# Editing a minibinder against an E. coli LprI family protein

The target was a lysozyme inhibitor LprI family protein from Escherichia coli.

Target sequence: MQYKAEKLSAIVDKERALYLKKAKDRMRELYKDPEYQRMHEISEKEVIKKIDISDNAFKKYRKNQCDAAYNYWDGHYKIFKYHECYIRITQNRTHEIWNDFLTYPDSTPPILPEPQFRPMPD

Starting binder: SEDGDISREDLKELAEDIQELLPENKSEAKSDLQLVKIVMFFAKDFGDEDLQQMLQDLKADLQAMISQ

The structures and binding effects here, however believable, were all computed rather than measured.

## 1. I18F and P23F

We began with I18F and P23F, which were predicted to weaken binding. In the binder's first helix, Phe18 lay against target Ile11, as isoleucine had, while Phe23, in the loop that follows, found no lasting partner. Binder Leu14 and Leu21 both lost hold of Ile11, so perhaps the larger ring crowded its neighbors.

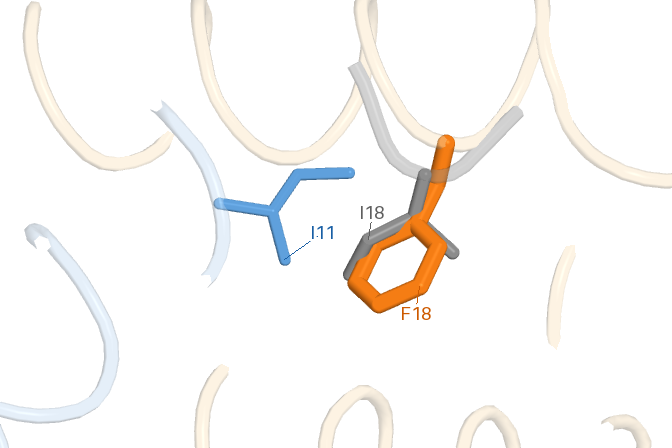
I18F beside target Ile11, with the old side chain gray, the new one orange and target residues blue. Throughout, dashed lines are the polar contacts of just the one model drawn; the discussion ignores those that don't recur across predictions.

## 2. L21Y and Q34L

L21Y with Q34L was computed to be strongly unfavorable. Binder Leu21 had nestled among target Lys4, Lys7, Leu8, Ile11 and Arg118; tyrosine kept only the lysines. In the second helix, Leu34 still touched target Pro113 but lacked glutamine's amide for hydrogen bonding to the Glu114 backbone. Either loss could have mattered, and we kept the starting design as the incumbent, our best so far.

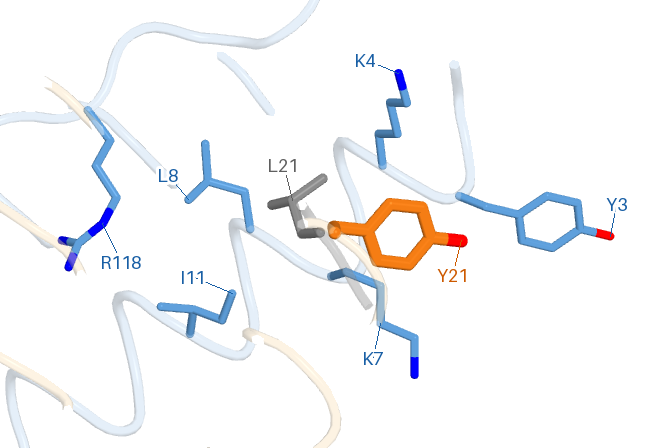
L21Y among target Lys4, Lys7, Leu8, Ile11 and Arg118.

## 3. E13I and L35S

Predicted binding weakened with E13I and L35S. Binder position 13 gave up its salt bridge to target Lys14. On the second helix, Ser35 traded leucine's packing against target Glu15 for hydrogen bonds to Glu15 and Arg118. Such bonds compete with water, and may not have repaid the lost nonpolar surface.

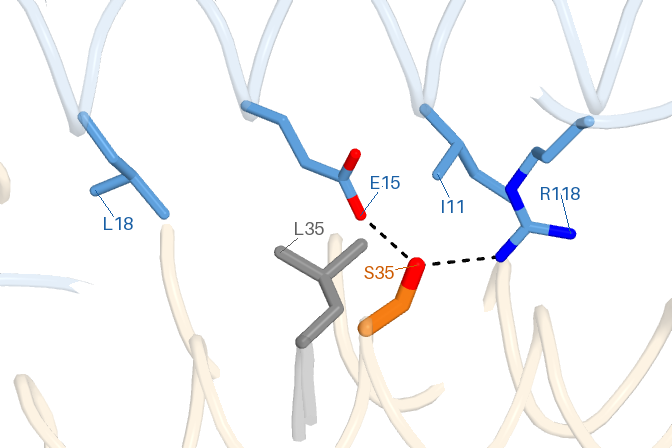
L35S with target Ile11, Glu15, Leu18 and Arg118.

## 4. E13W and S31L

The next step, E13W with S31L, was computed to be unfavorable. Tryptophan only grazed target Lys14, where glutamate had paired with its charge. Leu31, in the binder's second helix, kept serine's contact with target Gln116 and reached Arg118, but binder Glu28 lost its salt bridge to that arginine. The extra bulk apparently did not compensate.

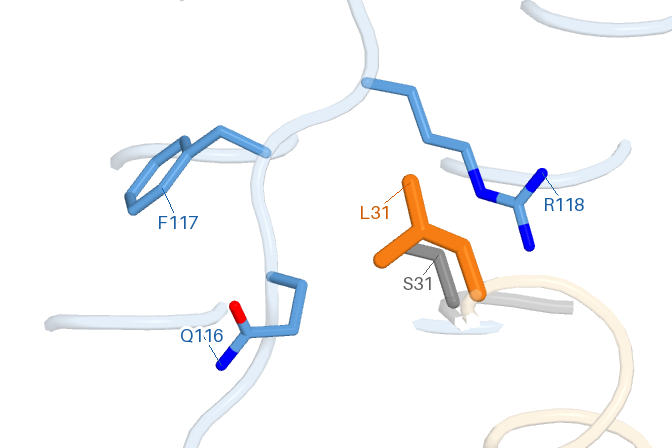
S31L beside target Gln116, Phe117 and Arg118.

## 5. L11I and D17G

Two edits in the first helix, L11I and D17G, were predicted to weaken binding. Binder position 11 only brushed target Leu18, before and after. Glycine at 17, however, surrendered aspartate's salt bridge to target Lys7 and most of its contact with Ile11. Glycine also tends to loosen helices, making it the likelier culprit.

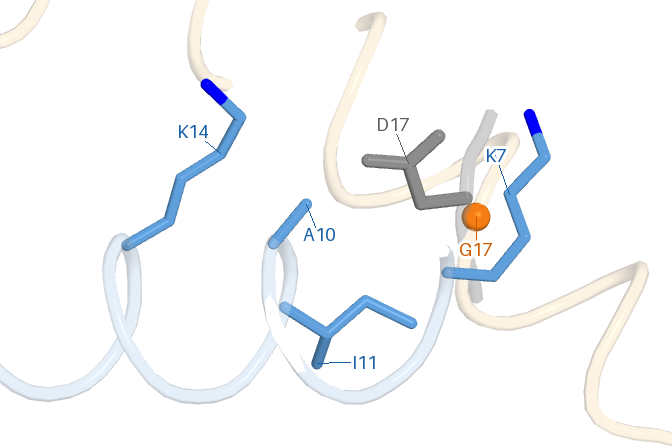
D17G near target Lys7, Ala10, Ile11 and Lys14.

## 6. I6V and S31A

I6V and S31A left predicted binding about the same, so the incumbent stayed. In the binder's opening loop, the shorter Val6 held target Leu18 and Lys21 but let go of Ala17. Ala31 touched target Gln116 and Arg118. Notice that the salt bridges from binder Glu13 and Glu28 both disappeared without a net penalty, suggesting that neither was essential.

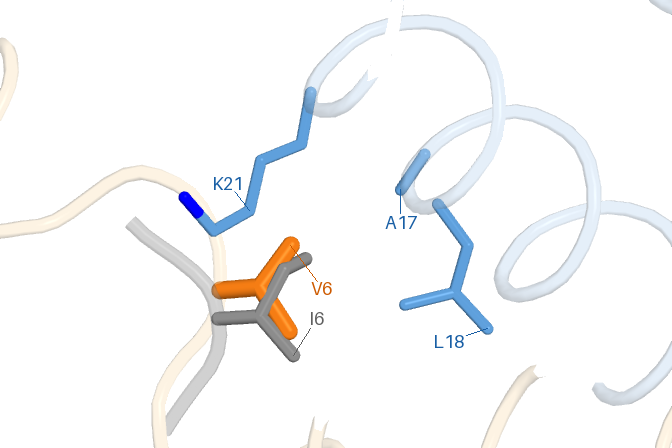
I6V facing target Ala17, Leu18 and Lys21.

## 7. I6E and Q34T

The pairing of I6E and Q34T was computed to be unfavorable. Unlike valine, glutamate at binder position 6 made no stable contact, plausibly because a charge suits the largely nonpolar patch around target Leu18 poorly. Thr34 touched target Gln116, abandoning Pro113 and the hydrogen bond to the Glu114 backbone, which its short side chain probably could not reach.

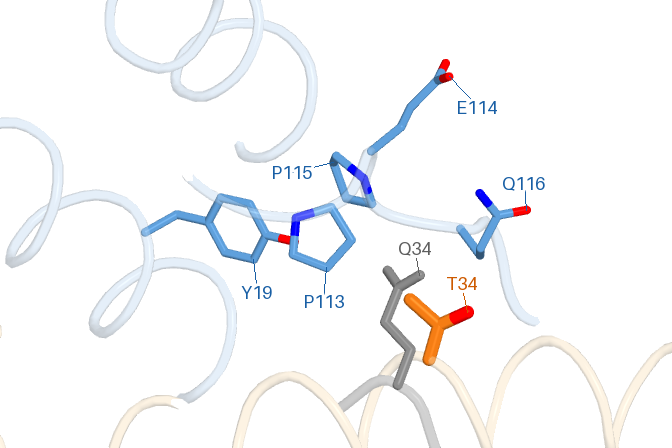
Q34T near target Tyr19 and the loop from Pro113 to Gln116.

## 8. E28L and S31N

For E28L with S31N, the computed effect was roughly neutral. Binder Leu28 rested on target Pro119, giving up glutamate's salt bridge to Arg118. Asn31 picked up that arginine and hydrogen bonded to the backbone of target Phe117. Gains and losses may have balanced, and neither edit was kept.

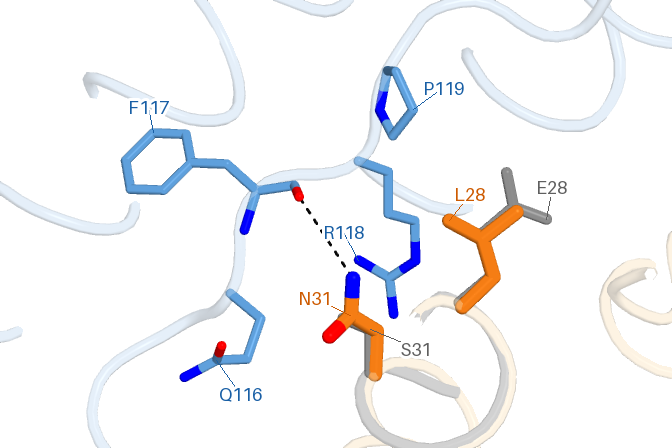
S31N and E28L along target Gln116, Phe117, Arg118 and Pro119.

## 9. E24D and F41Y

Predicted binding hardly moved with E24D and F41Y. Shortening binder Glu24, between the helices, removed a salt bridge to target Lys4 but also an awkward approach to the like-charged Asp122. Late in the second helix, Tyr41 hydrogen bonded to target Lys22, which phenylalanine had only skimmed. Even with that new bond, the pair did not displace the incumbent.

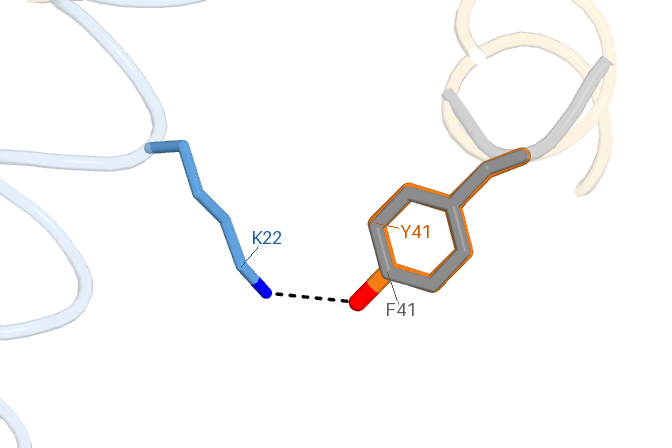
F41Y beside target Lys22.

## 10. I18Y and D32P

I18Y and D32P were predicted to weaken binding sharply. Binder Ile18 had packed against target Ile11, and Asp32 had formed a salt bridge with target Arg118. The variant could not be placed reliably, so its contacts were unknown. Proline may have disrupted the second helix, although an aromatic at 18 had also accompanied a predicted loss in step 1.

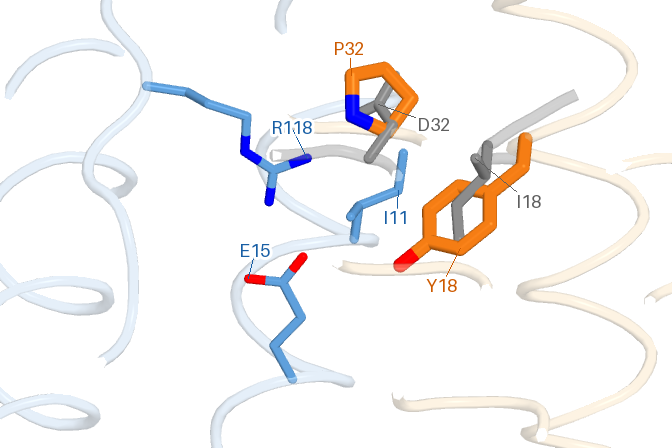
I18Y and D32P with target Ile11, Glu15 and Arg118.

## 11. I6V and V39R

Combining I6V with V39R was computed to be highly unfavorable. Again, no trustworthy arrangement of the complex emerged. Valine at 6 had been tolerated in step 6, so suspicion fell on the arginine. Binder Val39, in the second helix, had sat just within reach of target Leu18, where a long, charged side chain might fit badly.

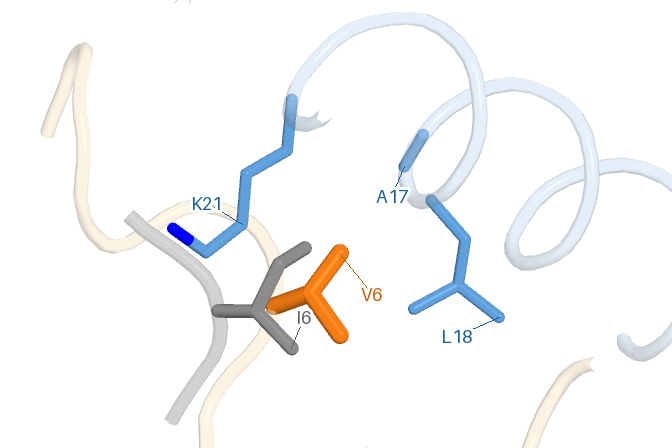
I6V with target Ala17, Leu18 and Lys21.

## 12. E20D and K37G

E20D with K37G made little difference to predicted binding and was set aside. In the binder's first helix, the shorter Asp20 kept the salt bridge to target Lys7 but lost the hydrogen bond to Tyr3, hinting that this bond was dispensable. Binder position 37 had no regular target partner as either lysine or glycine.

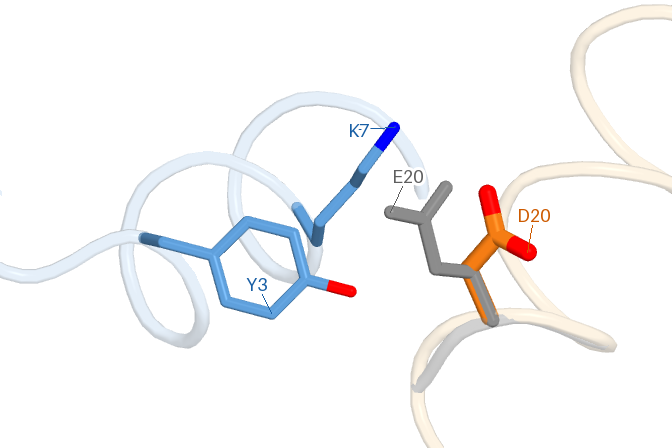
E20D beside target Tyr3 and Lys7.

## 13. D17N and F41E

D17N and F41E were predicted to strengthen binding, and both entered the new incumbent. Binder Asn17 exchanged the salt bridge to target Lys7 for a hydrogen bond and packing, while staying against Ile11. A neutral amide may suit this partly nonpolar spot. Meanwhile, binder Asp10 replaced Glu13 as the charged partner of target Lys14, and binder Ile38 gained target Leu112.

Glu41 made no persistent contact, though it might have been attracted to the nearby lysines at longer range. We could not divide the credit between the edits.

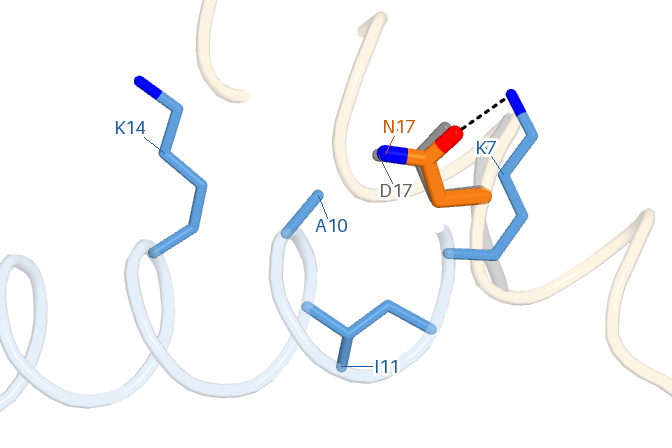
D17N among target Lys7, Ala10, Ile11 and Lys14.

## 14. E20D and I38V

Against this new incumbent, E20D and I38V were computed to be about neutral and were not retained. Binder Asp20 again held target Lys7 and released Tyr3. In the second helix, Val38 kept target Pro113 but no longer reached Tyr19 or Leu112. That lost packing cost surprisingly little, perhaps because binder Asp32 and Gln34 gained contacts with the same target loop.

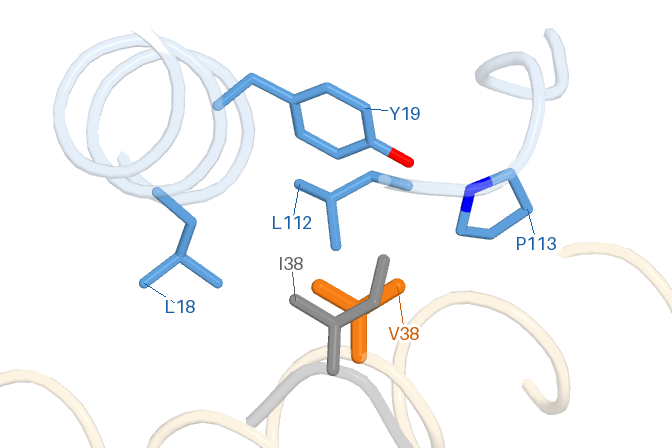
I38V near target Leu18, Tyr19, Leu112 and Pro113.

## 15. S31I and K44A

S31I with K44A was computed to be favorable, and we carried both forward. Binder Ile31 packed against target Gln116 and Arg118, while binder Glu28 released that arginine. Isoleucine may have covered the nonpolar stems of those side chains well, but alanine, leucine and asparagine had reached them too, with no predicted gain in their pairings.

Binder position 44 had no settled target contact either way. Alanine might have steadied the helix or eased repulsion from target lysines, so the contacts alone did not explain the gain.

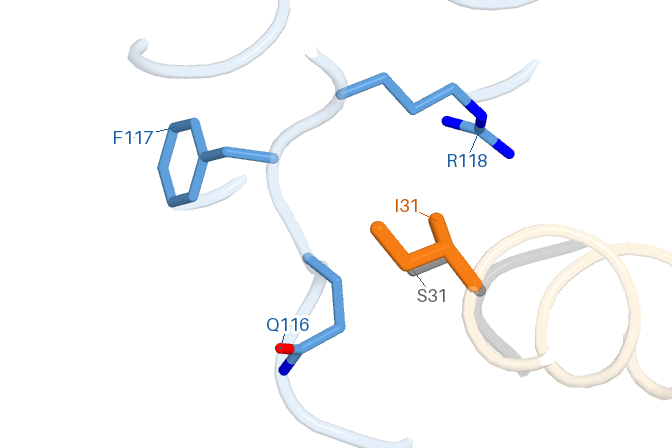
S31I beside target Gln116, Phe117 and Arg118.

## 16. L35W and I38Y

A large weakening of binding was predicted for L35W and I38Y. Yet binder Trp35 reached target Leu8, Ile11 and Arg118 and hydrogen bonded to Glu15. Tyr38 lost target Leu112 but added Glu15 and a hydrogen bond to Tyr19. These richer contacts did not account for the result; possibly the big rings, a helical turn apart, strained the fit.

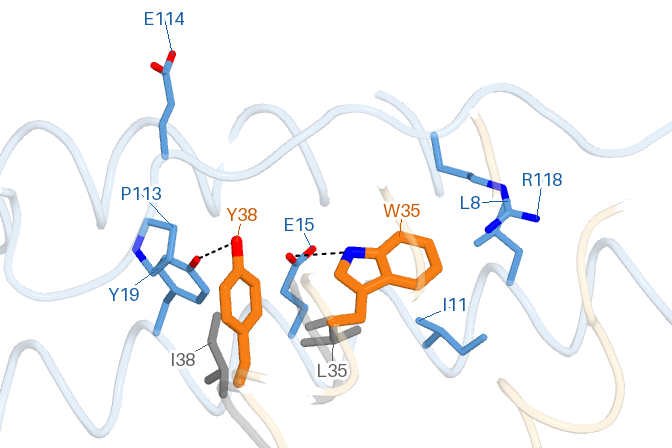
I38Y and L35W among target Leu8, Ile11, Glu15, Tyr19, Pro113 and Arg118.

## 17. N17H and V39R

N17H with V39R was computed to be strongly unfavorable. Binder Asn17 had engaged target Lys7 and Ile11, but the modelled complex was too uncertain to say what histidine did. Arg39 had now accompanied this result with different partner edits, which deepened our suspicion of it without clearing histidine.

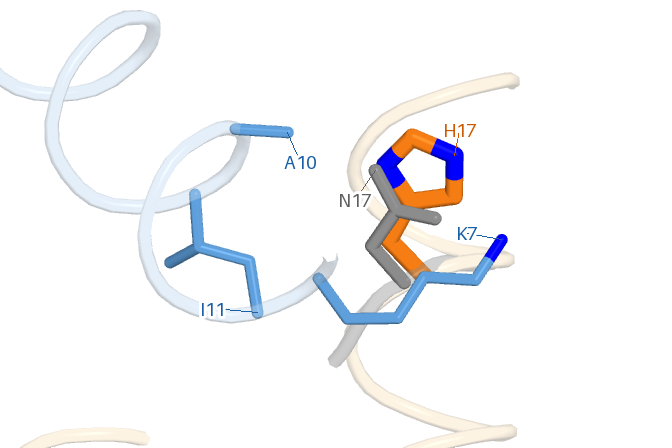
N17H near target Lys7, Ala10 and Ile11.

## What the predictions favored

The best design came from step 15 and carried D17N, S31I, F41E and K44A. It was predicted to bind much more strongly than the start, with a confidently modelled interface.

Final binder: SEDGDISREDLKELAENIQELLPENKSEAKIDLQLVKIVMEFAADFGDEDLQQMLQDLKADLQAMISQ

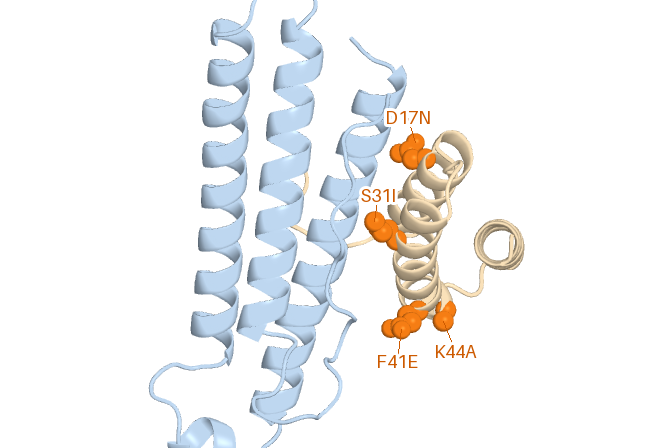
The final complex, with the target pale blue, the binder pale orange and side chains that differ from the start shown as orange spheres.

Along the target's helical face, the predictions favored aliphatic side chains: binder Leu14 and Ile18 on target Ile11, binder Leu21 against target Lys4, Lys7 and Leu8, and isoleucine or valine at binder position 6 near target Leu18. Binder Phe42 covered target Leu18, Lys21 and Lys22, though it was never varied. Polar partners lay alongside, with binder Asn17 and an acid at 20 meeting target Lys7, and binder Asp10 meeting target Lys14.

On the binder's second helix, the favored design used Ile31 and Asp32 against target Arg118, Gln34 for the target's Glu114 backbone, Leu35 against target Glu15, and isoleucine at 38, where valine was also tolerated, against target Pro113.

Because edits came in pairs, the warnings remained inferences. The predictions disfavored variants with aromatics at binder positions 18, 21, 35 or 38, bulky nonpolar residues at 13, serine at 35, glutamate at 6, arginine at 39, glycine or histidine at 17, proline at 32, or leucine or threonine at 34. Overall, they favored medium-sized nonpolar side chains with well-placed amides and acids, and extra contacts alone did not ensure stronger predicted binding.